The target was a CRM domain-containing protein from Desulfobacteraceae.

Target sequence: MILERENIVFLKGAQRKYLRGLAHNYNPAAFVGHKGITDSLINEINDALEACELIKVKFVDFKERKIKSMMALDIAEKTDSHLAGLIGHVAFYYRQHKDQGKRKIVLP

Starting nanobody: QVQLQESGGGLVQPGSSLRLSCAASGFDFDLHAMHWVRQAPGKGPEWVSSISPRGYRKNYATSVKGRFSISRDNPSKTLYLQMNSLRPEDSAVYYCAATKYDLDSVDLDVLEYRGQGTQVTVSS

Here is the predicted structure of the unmutated complex.
């Protein structure tokens, strides 16, 4: 083992694919519009992650892919969640509930 | 072509401070997590610190927590490590490294890119 990092910082490819599959039929829990990433949006996403652990967030404003990627990463970092993917205009976020009794998702 | 160039190492006394820099080019710096890794003679590489692509999440090895501070400046594509209260056991070659962040497929390879290193020597 030349270099190891704790797995809790990044999701593995299989875990991301599993989460995206699990959320396939979900409706977006939040929308990112012209105002971008506001405190209100972050609060809304935190509430949704606390309730569901896995959510979709949809970008309703059409932006360059690099801009969407930067915003998607900002959201993940600000909500202390994992970005499981960005497909088209939809970003997938996962955050395991702190309370083990409330956890509904088991990662492969 | 990807380049990572470390600088700022040197020979210092115990208790001194050094600030390492890593100049990056050839990849989307602001979409990559960045890392400091060190290697002492006769030892394997040791992870030191990491910083998320946007800089909001920072992590440190237990051996350096409270003494070292990682930061980044995305406009200038530069990674930093502020090393305070240096000890002889901090002597090593320090490397910066990047992990690819593919949003359609998150790559968990911690050592996607690695620089040439800068030597830090803390004389007892």

All structures and binding outcomes described here were predicted by computation, and none was measured.

The first step changed nanobody Tyr56 to Met and Leu108 to Asp, and predicted binding went up. The starting design could not be placed reliably on the target, but this variant could. Met56, in CDR2, lay against target Glu77 and Lys78, with a backbone hydrogen bond to the glutamate. Asp108, in CDR3, hydrogen-bonded to the backbone of target Gly13. Either mutation may have helped settle the complex, and both were kept.

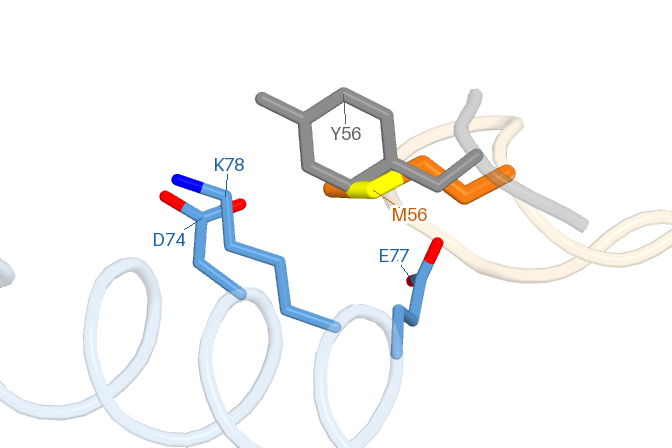
Tyr56 to Met beside target Asp74, Glu77 and Lys78, with the old side chain gray, the new one orange and target residues blue. Dashes in these pictures mark polar contacts in a single prediction; some don't hold up in repeat predictions, and the text doesn't count them.

Given Ser52 to Met, Arg54 to Met and Asp108 to Gly, the next variant was expected to bind better than the best design so far. Ser52 had hydrogen-bonded to target Glu77; Met52 instead spanned that residue and target Phe10. Met54 gave up the arginine's salt bridge to target Asp74 and its contact with Met70 but stayed against the same helix, while Gly108 only grazed target Arg16. Covering an aromatic ring may have outweighed the lost polar bonds. All three were carried forward.

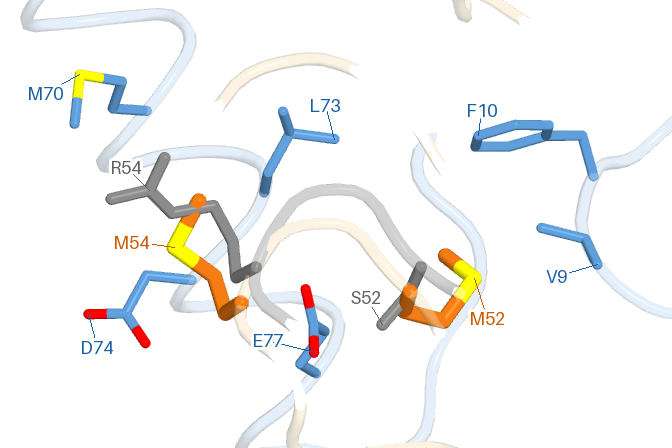
Arg54 to Met and Ser52 to Met near target Phe10, Leu73, Asp74 and Glu77.

Swapped into that design, Tyr101 to Met and Leu103 to Tyr boosted modelled binding. Position 101 kept target Phe10 but traded its packing and hydrogen bond at target Leu83 for contact with Leu73, plausibly a good setting for a flexible, nonpolar chain. Tyr103 retained target Leu83 and lay against Arg16 in place of Leu86, and binder Asp28 came to touch target Lys66. Both mutations stayed.

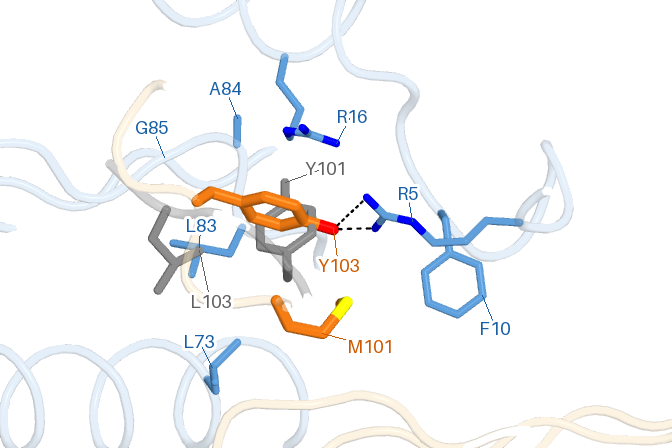
Leu103 to Tyr and Tyr101 to Met among target Phe10, Arg16, Leu73 and Leu83.

With Met52 to Ser and Lys100 to Tyr in place, the binder was predicted to fall far below the best design so far. Serine regained its hydrogen bond to target Glu77 but lost Phe10, and binder Met101 exchanged target Leu73 for Arg16. Neither residue at position 100 touched the target consistently. Lost hydrophobic packing was a likely cause, although an indirect effect of Tyr100 remained possible. The pair was discarded.

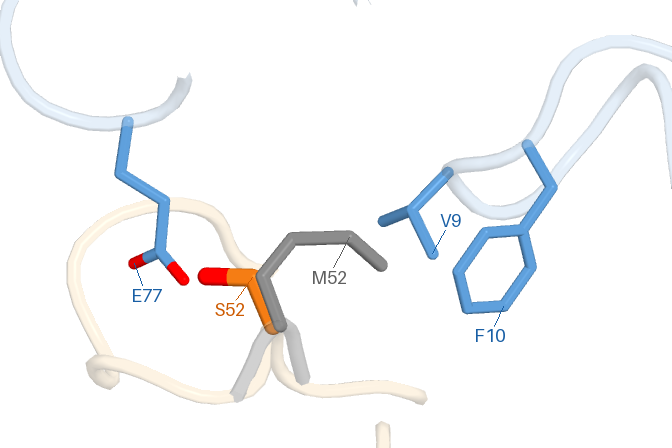
Met52 to Ser with target Val9, Phe10 and Glu77.

For Pro53 to Tyr, computed binding went down. The tyrosine kept the proline's contact with target Leu73 and reached Phe10, but the nanobody shifted. Despite new contacts with target Val9 and Glu77, binder Met52 lost target Phe10, and binder Met54 and Met101 lost target Leu73. The bulky ring seemed to displace its neighbours, and proline was retained.

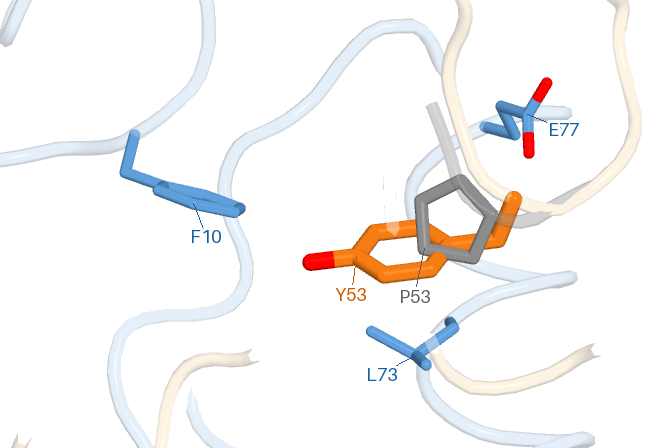
Pro53 to Tyr with target Phe10, Leu73 and Glu77.

Given Arg57 to Lys, Val106 to Pro and Gly108 to Asp, the variant was expected to roughly equal the best design so far. Lysine preserved the salt bridge to target Asp80 and the packing against Glu77, suggesting that either cation could serve. The backbone hydrogen bond at position 106 moved from target Arg16 to Arg20. Target Arg16 gained a bond to the backbone of binder Asp108 but lost its salt bridge to binder Asp109. These exchanges may have cancelled out, and none of the mutations was adopted.

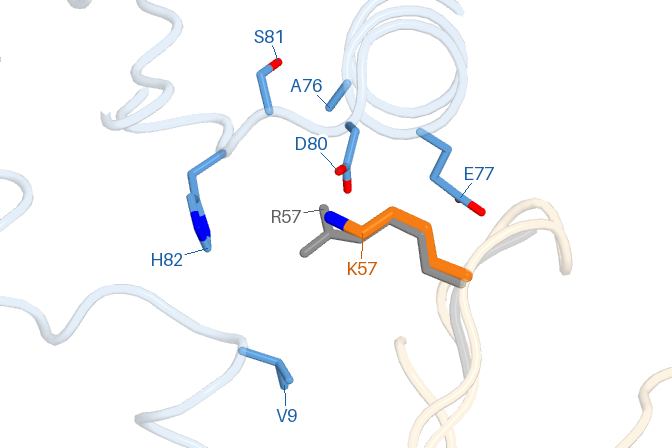
Arg57 to Lys near target Glu77, Asp80 and Ser81.

Introduced alone, Met101 to Val impaired predicted binding and was dropped. Both side chains touched target Phe10 and Leu73, so the contacts did not explain the loss. The short, branched valine may have filled the space less well.

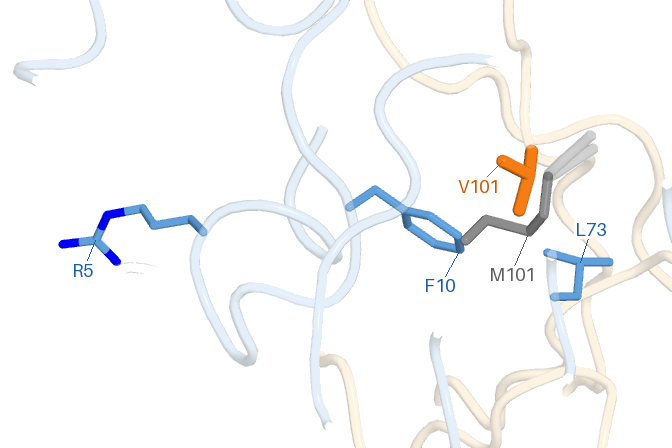
Met101 to Val with target Arg5, Phe10 and Leu73.

With Gly55 to Asp and Ser105 to Ala, the modelled binder did far worse than the best design so far and no longer docked convincingly. Ser105 had made no lasting contact, whereas the Gly55 backbone had hydrogen-bonded to target Glu77. Suspicion therefore fell on the aspartate, which could repel that glutamate or strain a turn suited to glycine. Neither mutation was kept.

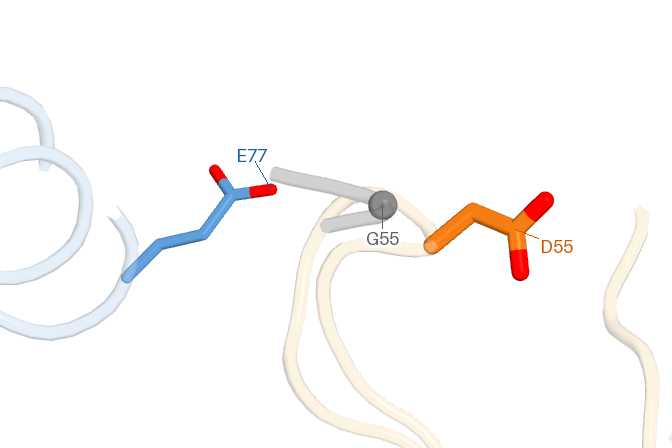
Gly55 to Asp beside target Glu77.

For Met52 to Ser, Met56 to Tyr and Asp104 to Asn, the prediction was a steep fall in binding. Position 52 again lost target Phe10, and binder Met54 lost target Leu73. Tyr56 kept the methionine's partners, and position 104 merely brushed the target before and after. Thinner hydrophobic cover was the most visible explanation, and the set was rejected.

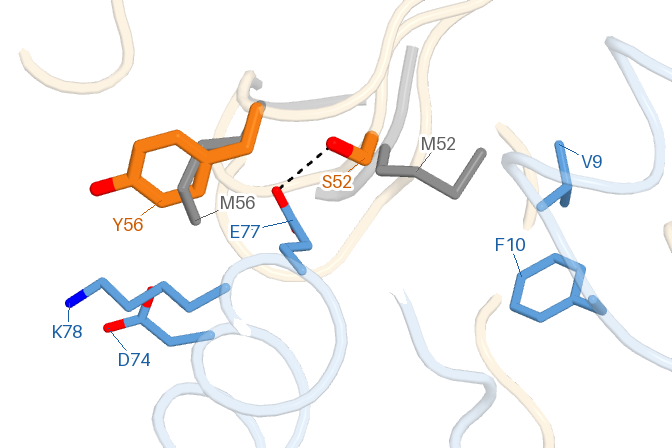
Met56 to Tyr and Met52 to Ser near target Phe10, Glu77 and Lys78.

Given Arg57 to Tyr, the variant was expected to fall far short of the best design so far. The neutral ring still touched target Asp80 but could form no salt bridge, and it no longer rested on target Glu77. Farther away, binder Tyr103 lost target Leu83, and binder Asp109 lost its salt bridge to target Arg16. Together with the tolerated lysine, this argued for a positive charge at position 57, where arginine remained.

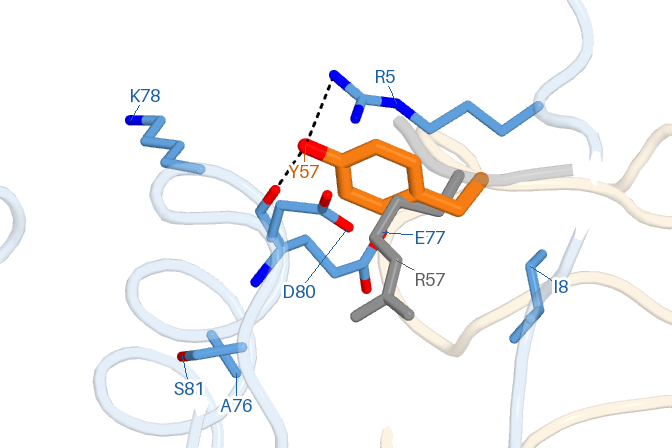
Arg57 to Tyr near target Glu77, Lys78 and Asp80.

Brought in together, Asp30 to Ser, Met52 to Asp and Gly108 to Glu severely impaired computed binding, leaving no dependable model of the complex. Asp30 had touched target Met70, and Gly108 had skimmed target Gly13 and Arg16. A carboxylate at position 52, between target Phe10 and Glu77, seemed especially unfavourable, though its share could not be separated. All three were set aside.

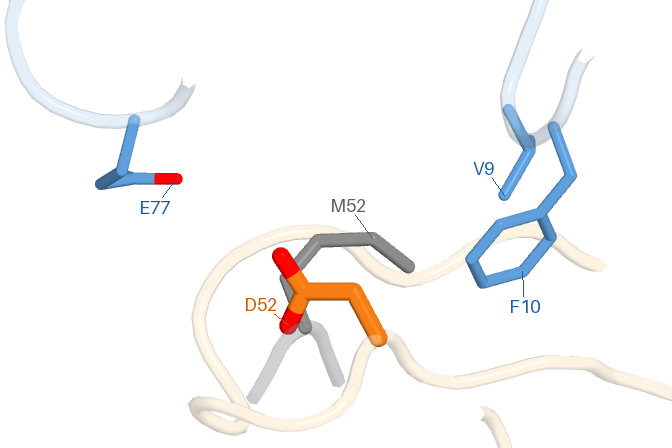
Met52 to Asp with target Val9, Phe10 and Glu77.

With Asn59 to His in place, the binder was predicted to outperform the best design so far, and it took over that role. Both residues lay against target Val9, so no new partner accounted for the gain. The imidazole ring may have offered the valine a broader surface.

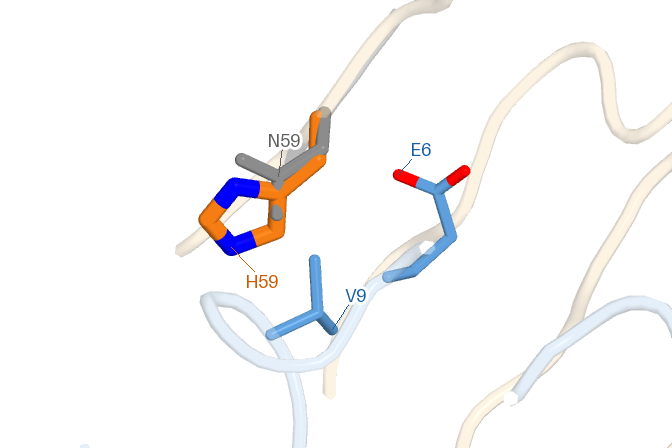
Asn59 to His beside target Glu6 and Val9.

For Met56 to Tyr on its own, predicted binding was down. Contacts with target Glu77 and Lys78 persisted, and binder Asp104 even gained a salt bridge to target Arg65. The step thus isolated a preference for methionine, which was kept, without revealing its cause.

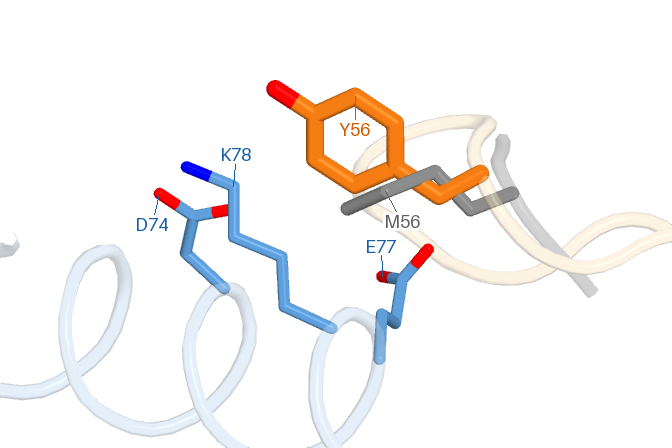
Met56 to Tyr with target Asp74, Glu77 and Lys78.

Given Met52 to Ser and Gly108 to Asp, the variant was expected to trail the best design so far. Asp108 touched target Gly13 where glycine had grazed Arg16, but Ser52 once more gave up target Phe10. Binder Arg57 moved its hydrogen bond from the backbone of target Glu77 to that of Ser81 and stopped packing against Asp80. Serine's own hydrogen bond again seemed poor compensation, and the pair was dropped.

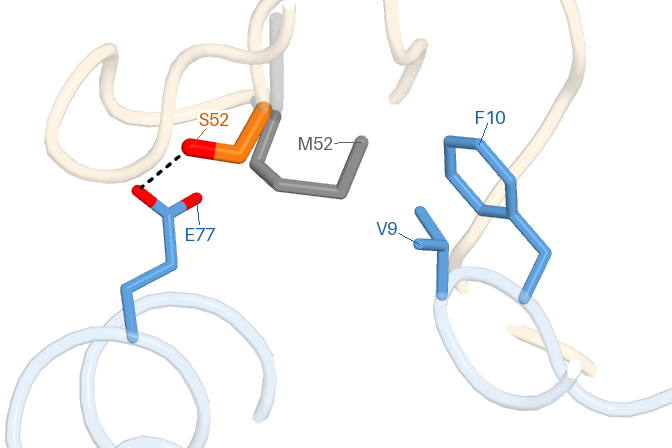
Met52 to Ser beside target Val9, Phe10 and Glu77.

Swapped into the best design so far, Met52 to Ser and Met101 to Pro weakened modelled binding. Both methionines had covered target Phe10; now Ser52 held only target Glu77, and Pro101 had no stable partner. The nanobody shifted, and its His35 left target Phe10 for Arg5. Uncovering the phenylalanine probably drove the loss, and neither mutation was retained.

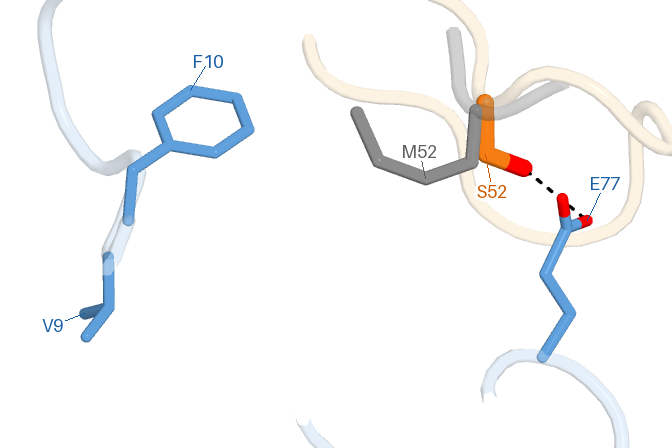
Met52 to Ser shown with target Val9, Phe10 and Glu77.

With His59 to Asn, Lys100 to Tyr and Met101 to Pro, the binder was predicted to underperform the best design so far. Position 59 lost target Val9, and Pro101 kept target Phe10 but not Leu73. Tyr100 only brushed target Ser69, which lost its hydrogen bond and packing with binder Asp102. Any of these losses could have contributed, and the variant was discarded.

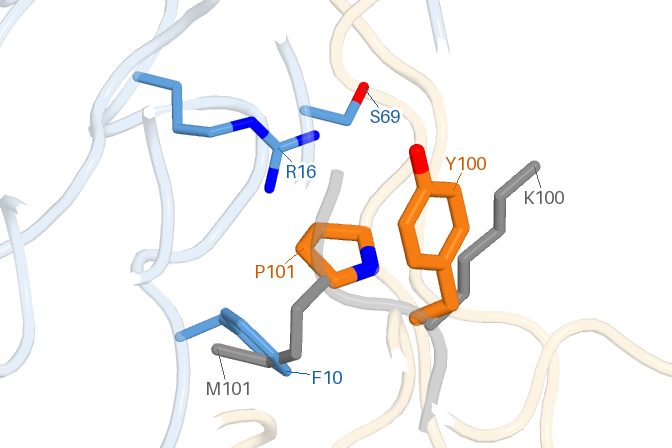
Met101 to Pro and Lys100 to Tyr near target Phe10, Arg16 and Ser69, with the old binder laid onto the new pose.

The best design overall was the one formed by the Asn59 to His step. It differed from the start at Met52, Met54, Met56, His59, Met101, Tyr103 and Gly108, and was predicted to bind far better, through a confidently modelled interface.

Final nanobody: QVQLQESGGGLVQPGSSLRLSCAASGFDFDLHAMHWVRQAPGKGPEWVSSIMPMGMRKHYATSVKGRFSISRDNPSKTLYLQMNSLRPEDSAVYYCAATKMDYDSVDGDVLEYRGQGTQVTVSS

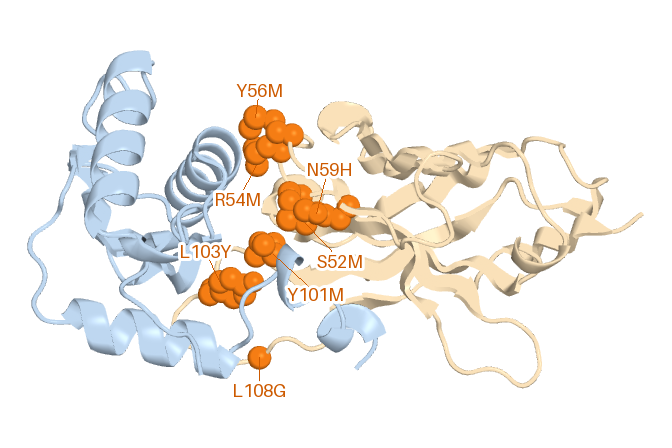
The final complex, with the target pale blue, the binder pale orange and side chains that differ from the start as orange spheres.

The predictions favoured a binder that covered target Phe10 and Leu73 with nonpolar side chains, notably flexible methionines at 52 and 101 and a compact proline at 53. They also favoured a CDR2 loop that gripped target Glu77 through the backbone of residues 54 to 56, with methionine at 56, a cation at 57 for target Asp80, and histidine at 59 against target Val9. Around this core, binder Val37 and Trp47 covered the target's N-terminal helix, binder Tyr103 lay on target Arg16, and binder Asp28, Asp102 and Asp107 paired with target Lys66, Arg65 and Arg20, respectively.

Single mutations argued against tyrosine at 53, 56 or 57 and valine at 101. Combined mutations argued, less directly, against serine or aspartate at 52, aspartate at 55, tyrosine at 100 and proline at 101. Across these models, an added polar contact did not appear to repay the loss of packing on target Phe10 and Leu73.